Changes to an antibody Fv modelled against a DPANN acylphosphatase

Target, an acylphosphatase from the DPANN group: MAIKRVCMVLKGKVQGVFFRDFAKQNANKLGIVGYAKNLRNGDLEIVAQGEGGKVEEFMRLCKRGPIFAKVETVEANDEDIESEDEYEFFDIRYS

Starting Fv: VH: EVQLQESGPGLVKPSQSLSLTCTVTGYSITIGYSWNWLRQLPGNKLEWMGYIDYDVIIIYNPSLKRRISITRDTSKNQFFLQLNSVTTEDTATYYCARGKTKGLSYIDYWGQGTSVTVSS VL: DIQMTQTTSSLSASLGDRVTISCRASQDVKKRLNWYQQKPDGTVKLLIYYASNLYSGVPSRFSGSGSGTDYSLTISNLDQDDIATYFCQQFDPFRSTFGGGTKLEIK

The two are predicted to dock like this:
Amino acid sequence: MAIKRVCMVLKGKVQGVFFRDFAKQNANKLGIVGYAKNLRNGDLEIVAQGEGGKVEEFMRLCKRGPIFAKVETVEANDEDIESEDEYEFFDIRYS
Amino acid sequence: EVQLQESGPGLVKPSQSLSLTCTVTGYSITIGYSWNWLRQLPGNKLEWMGYIDYDVIIIYNPSLKRRISITRDTSKNQFFLQLNSVTTEDTATYYCARGKTKGLSYIDYWGQGTSVTVSS
Amino acid sequence: DIQMTQTTSSLSASLGDRVTISCRASQDVKKRLNWYQQKPDGTVKLLIYYASNLYSGVPSRFSGSGSGTDYSLTISNLDQDDIATYFCQQFDPFRSTFGGGTKLEIK
Repeated sequence: MAIKRVCMVLKGKVQGVFFRDFAKQNANKLGIVGYAKNLRNGDLEIVAQGEGGKVEEFMRLCKRGPIFAKVETVEANDEDIESEDEYEFFDIRYS
Repeated sequence: EVQLQESGPGLVKPSQSLSLTCTVTGYSITIGYSWNWLRQLPGNKLEWMGYIDYDVIIIYNPSLKRRISITRDTSKNQFFLQLNSVTTEDTATYYCARGKTKGLSYIDYWGQGTSVTVSS
Repeated sequence: DIQMTQTTSSLSASLGDRVTISCRASQDVKKRLNWYQQKPDGTVKLLIYYASNLYSGVPSRFSGSGSGTDYSLTISNLDQDDIATYFCQQFDPFRSTFGGGTKLEIK
């Protein structure tokens, strides 16, 4: 599959459970770049860019989440990629 | 055998929301597969709208992202489409369908389709 | 984004004929391409997946071929029941795109 960029919003118990670290570790294993960011409403935003099959695998891992998370839903869509160089690594974003 | 049946109003006024129900029999929507909404616009234009899968991963067509919501009710084995702020360009035949996204991907069971007209 | 083009919108053939319906992708889809049949009553069935795999219960007179950007569906020994519109589909877990369809008529 081609390179994909997917924006995901995870709902449930997803903050305060080391989720962003979990996401970064799995992204690195799968060759995924992008970021994970806590949202003010309690949701988790993840942008994932990589080979489409790996992005899907990453999304499944995020649905399971780290041990103390409870991911109720993942809502996602692909995005147009204007530059593949926009992300060089998977970043944890604050604020 | 797996069967899908669309239901909902056939006429919706512009600017309102379109709401459809897909009732699934013969397979639990929580066990596997993706549960898709599609539509056929005038001129044979088939458009995939999005899905909710067995694990509550919801994927939308980017062209509809701002207006679409797909949800489910596992106690009734149903999943739902809501399309907000409709215009006459949303007049179409709407289908619900079972898909497979892992491995060799396809859509194998389709509902009968339900006609929806957006008109004053 | 990937566009699927079926340049032939309508095709007329005789019973017993062999017909080929073409589909072109705007980029390499690596055989992730399916074919569907839509009957005049609106009923839709999967025929072919992954470019050439025959779906269970589909008659063997249907076959699919192609790679890269160019794909085709072949219907051998054309039957009255084959009156339908045929759609190709690129499938991606994050988006799916259909061709414009090819309507097959029997003269």

The site spanned a target helix bearing E56, M59, R60 and K63, the strand from E72 to D78, and K4 and V6 near the N terminus. CDR-H2 paired with the strand through backbone hydrogen bonds, while CDR-L3 lay against the helix and reached K4, V6 and D78. Antibody residues carry the prefix H: or L: and are numbered sequentially along each chain; target residues have no prefix. All structures and shifts in binding described here were computed, and none was measured. Each variant was built on the template, the best design up to that point.

Variant 1, H:I57Y, was predicted to bind much worse than the starting template. In CDR-H2, H:I57 had rested against M59, R60 and K63 of the target helix. With tyrosine, the complex could not be modelled reliably, perhaps because the large, rigid ring did not fit against the helix.

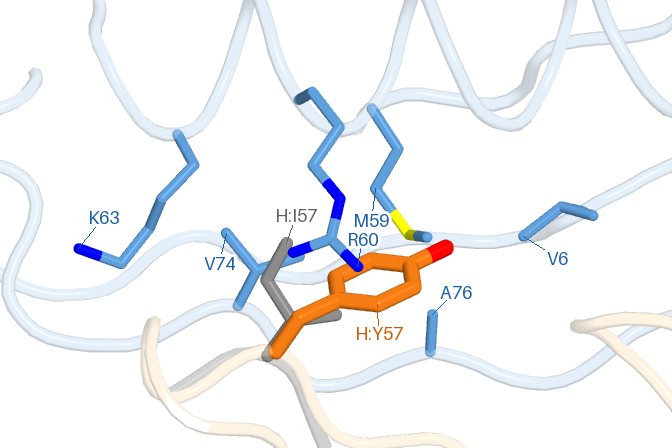
H:I57Y overlaid on the template's pose near target M59, R60 and K63, with the old side chain gray, the new one orange and target residues blue. The close-ups each come from a single predicted structure, whose polar contacts are dashed; the discussion ignores those that don't recur across predictions.

Variant 2 combined H:I57V with L:P93A and was far inferior by the score. H:I57 had touched the helix, as had L:P93 of CDR-L3 at E56, and no dependable pose remained. Both changes trimmed nonpolar surface, but their effects could not be separated.

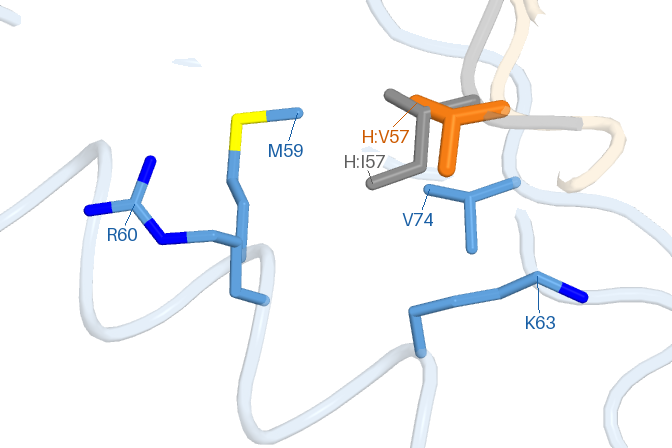
H:I57V beside target M59, R60, K63 and V74.

In variant 3, H:D53P was predicted to impair binding severely. The CDR-H2 aspartate had formed a salt bridge with R60, and after the change the Fv's placement was uncertain. Proline removed the charge and may also have distorted the loop.

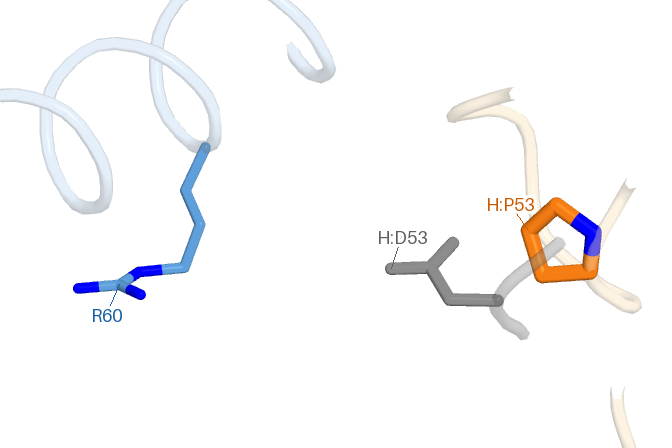
H:D53P beside target R60.

Variant 4 carried H:D53N, H:Y54G, H:D55W and H:Y60M, and was predicted to bind far worse. The two aspartates had paired with R60 and K63, H:Y54 had grazed R60, and the H:Y60 backbone had bonded to A76. No convincing complex emerged. Losing both acids opposite a basic patch was one plausible cause among these CDR-H2 changes.

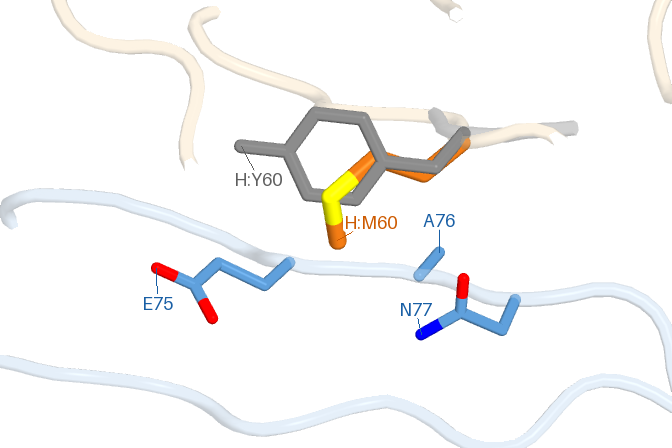
H:Y60M with target E75, A76 and N77.

H:Y54R and H:I58F together made variant 5 much inferior by the score. H:Y54 had only brushed R60, whereas H:I58 had lain against E75 and made backbone hydrogen bonds to V74 and A76. The new pose was unreliable. Either repulsion near R60 or a bulky ring on the paired strand could have been responsible.

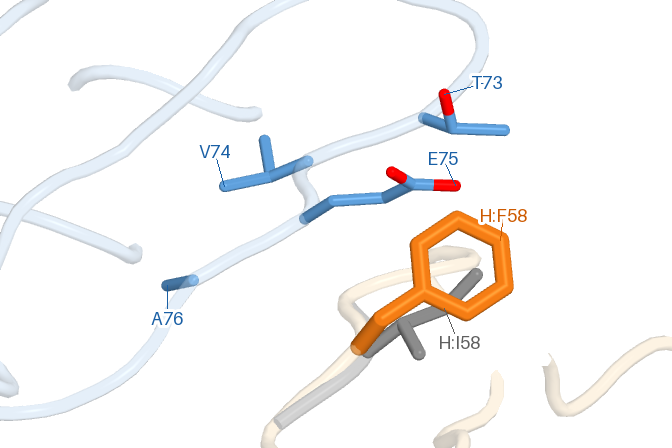
H:I58F overlaid on the template's pose, with target T73 through A76.

Variant 6, H:D53E, was predicted to bind worse. Glutamate kept the charge but gave up the R60 salt bridge and found no stable partner. H:D55 also lost its packing and salt bridge with K63, and H:I57 left target M59, although H:Y60 gained contact with E75. Side-chain length thus seemed to matter as well as charge.

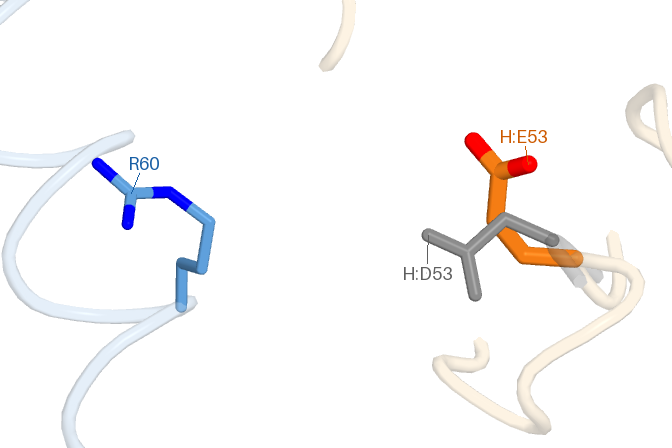
H:D53E beside target R60.

H:I58W, in variant 7, was predicted to impair binding greatly. Where isoleucine had paired with V74 and A76 and leaned on E75, tryptophan gave no trustworthy pose. Beta-branched residues favor strand geometry, which may explain why both variants with a ring here fared poorly.

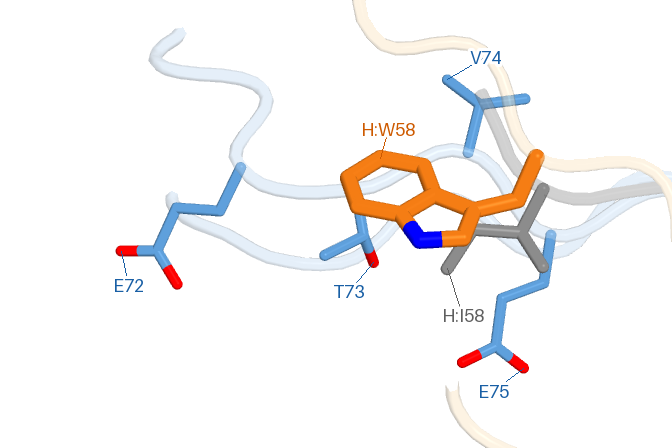
H:I58W with target E72 through E75.

Variant 8, H:K102N, left predicted binding essentially unchanged. This CDR-H3 residue only skimmed E56 as either lysine or asparagine, so its positive charge probably contributed little. The template was retained.

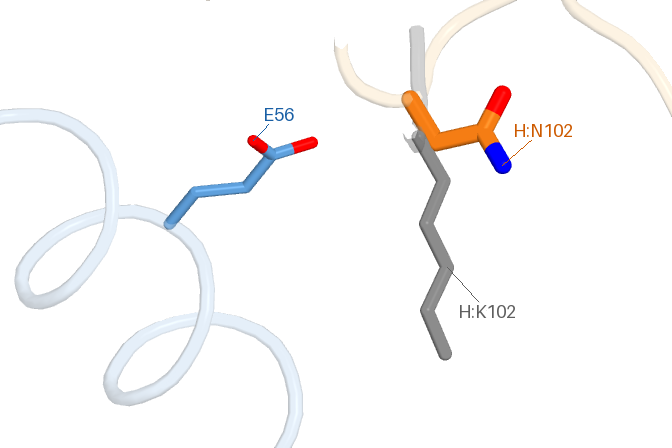
H:K102N near target E56.

With H:Y60N, variant 9 was far inferior by the score. Asparagine preserved the backbone hydrogen bond to A76 and added a hydrogen bond to E75, so the contacts did not explain the result. The tyrosine ring may have helped support the end of CDR-H2.

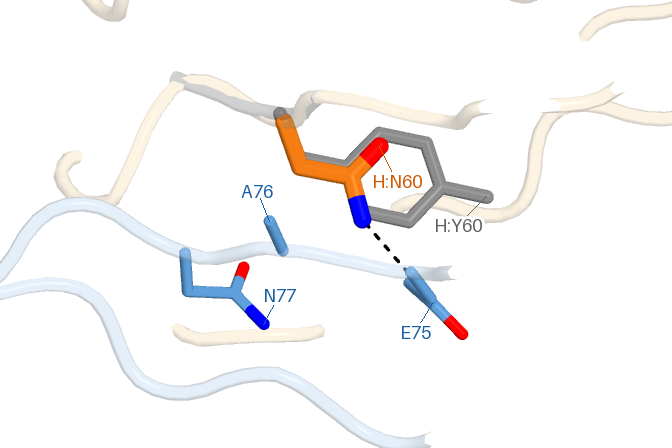
H:Y60N with target E75, A76 and N77.

Variant 10, H:I59M, was predicted to improve binding. Isoleucine had touched target M59 and A76; the longer, flexible methionine kept both and reached N77. Elsewhere H:Y60 gained E75 and L:F94 gained K4 and G52, while H:D55 lost its packing and salt bridge with K63 and H:P62 left D78. The added packing apparently outweighed the losses, and this became the template.

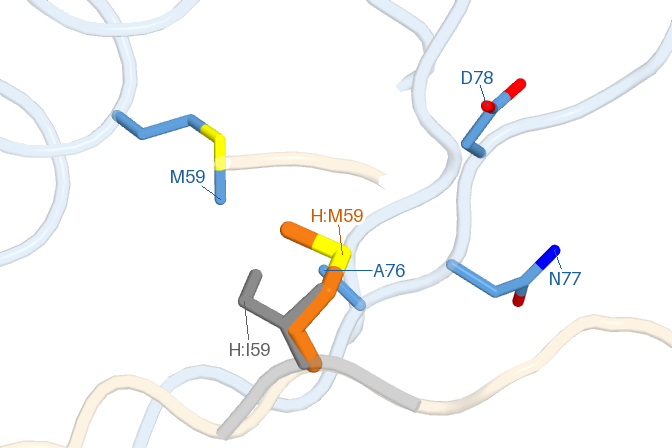
H:I59M among target M59, A76, N77 and D78.

Variant 11 brought together H:D53G, H:D55E, L:D92E and L:F94R, and was predicted to bind much worse. In the template, both heavy-chain aspartates had paired with R60, L:D92 had paired with K4, and L:F94 had nestled among residues including V6, G52 and V55. No reliable complex was obtained. Arginine likely suited that nonpolar patch poorly, though no change was tested alone.

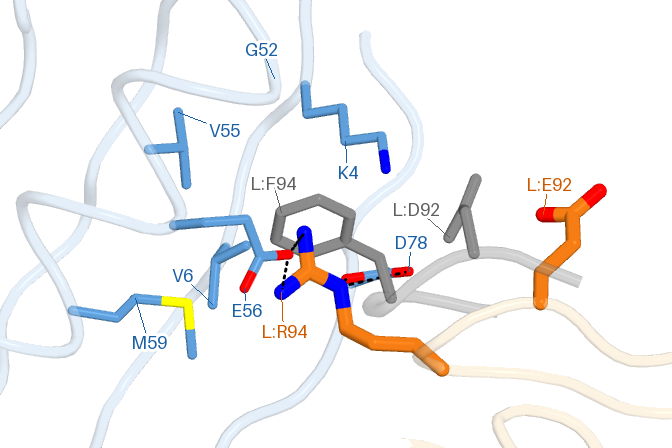
L:F94R and L:D92E with target K4, V6, G52, V55 and D78.

H:I57L, variant 12, was about level with the template by the score. Leucine kept target M59 and K63 and exchanged R60 for V74. The H:D53 salt bridge moved from R60 to K63, H:D55 regained its packing and salt bridge there, and H:M59 lost contact with target M59. These trades seemed to cancel, and the variant was not adopted.

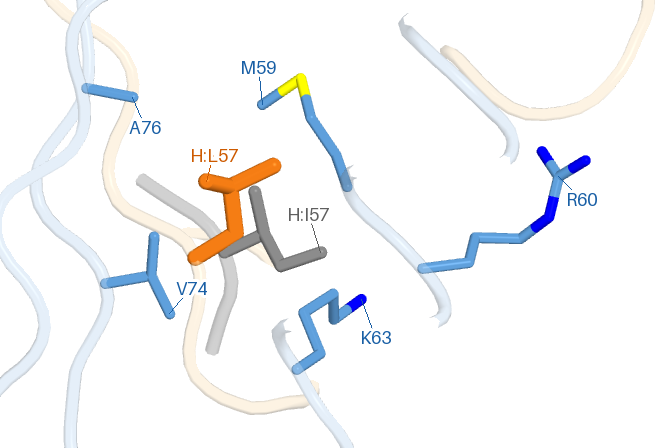
H:I57L among target M59, R60, K63 and V74.

Variant 13 combined H:G32E, H:I57L, H:K100N and L:R32Y, and was predicted to bind better. H:L57 lay against target M59 and V74, with the same surrounding shifts as in variant 12. The changed positions in CDR-H1 and CDR-H3 had no lasting target contact before or after. In CDR-L1, L:R32 had grazed M1, and the tyrosine made no steady contact. Since leucine alone had been neutral, the other changes probably contributed, though the contacts did not show how. All four entered the template.

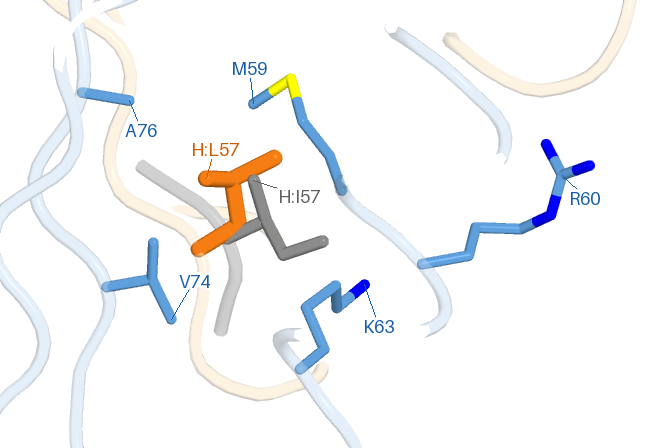
H:I57L with target M59, K63, V74 and A76.

In variant 14, L:F94W was predicted to impair binding. Tryptophan retained the phenylalanine's contacts with target K4, V6, G52, E56, M59 and D78 but lost V55, and the salt bridge from H:D55 to K63 also disappeared. The larger ring may have sat less snugly between helix and sheet.

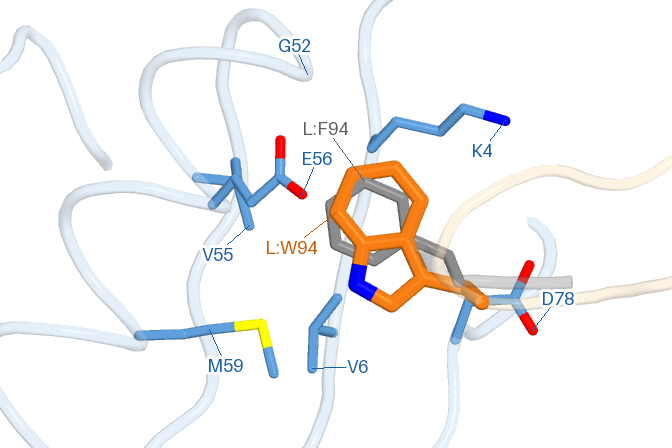
L:F94W among target K4, V6, V55, E56 and M59.

Variant 15, L:K30Y with L:P93F, was superior by the score. L:K30 in CDR-L1 had made no stable contact, whereas tyrosine lay against M1 and A2. L:F93 kept the proline's contact with E56 and extended to target M59. Both rings plausibly buried more nonpolar surface, each beside a methionine, but neither could be credited alone. The pair was carried into the template.

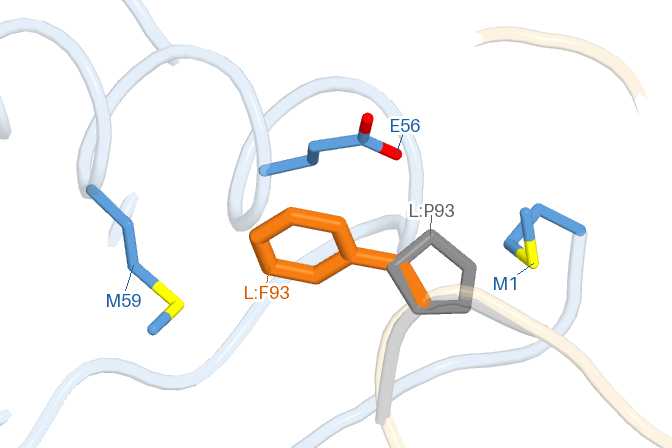
L:P93F with target M1, E56 and M59.

Variant 16 paired H:M59F with L:R95Y and was predicted to bind far worse. H:F59 kept A76 and N77 and added target V6 and M59. L:Y95 still touched D78 but lacked the arginine's salt bridges to D78 and D80. CDR-H2 contacts also shifted, with H:D53 returning from K63 to R60. Lost charge pairing may have outweighed the extra packing, although crowding by phenylalanine could not be excluded.

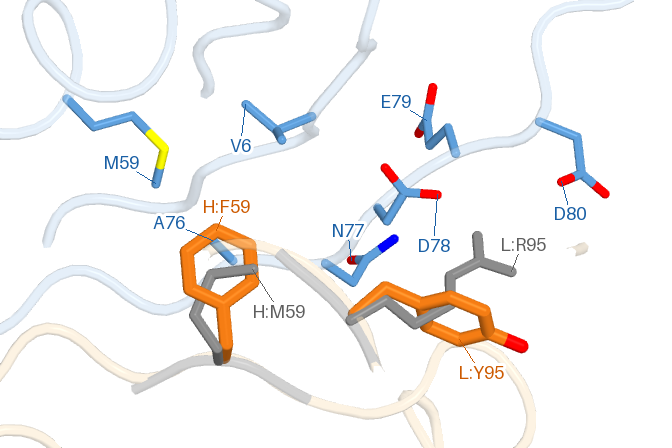
H:M59F and L:R95Y with target V6, M59, A76, D78 and D80.

The best design overall was variant 15, predicted to bind far better than the start, with a confidently modelled interface. It carried H:G32E, H:I57L, H:I59M, H:K100N, L:K30Y, L:R32Y and L:P93F.

Final Fv: VH: EVQLQESGPGLVKPSQSLSLTCTVTGYSITIEYSWNWLRQLPGNKLEWMGYIDYDVLIMYNPSLKRRISITRDTSKNQFFLQLNSVTTEDTATYYCARGNTKGLSYIDYWGQGTSVTVSS VL: DIQMTQTTSSLSASLGDRVTISCRASQDVYKYLNWYQQKPDGTVKLLIYYASNLYSGVPSRFSGSGSGTDYSLTISNLDQDDIATYFCQQFDFFRSTFGGGTKLEIK

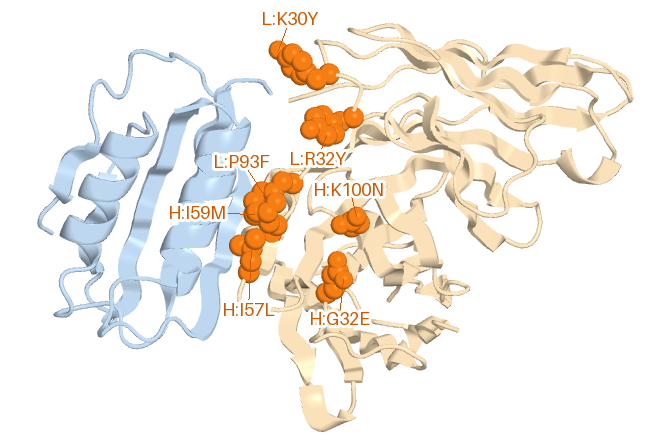
The whole final complex, with the target pale blue, the binder pale orange and side chains that differ from the start as orange spheres.

For this target, the predictions favored a CDR-H2 strand whose backbone at H:V56, H:I58 and H:Y60 paired with V74 and A76. Along it they preferred isoleucine or leucine at H:57 against the helix, isoleucine at H:58, methionine at H:59 reaching N77, and tyrosine at H:60. On the light chain they favored phenylalanine at L:94 beside V6 and V55 and, tested only as a pair, aromatic rings at L:30 and L:93. Complementary charges surrounded this core: H:D53 and H:D55 toward the R60 and K63 patch, L:D92 toward K4, and L:R95 toward D78 and D80.

Single changes argued against tyrosine at H:57, tryptophan at H:58 or L:94, asparagine at H:60, and proline or glutamate at H:53. Charging L:94 or removing the charge at L:95 was also disfavored in the predictions, though only in combination with other changes.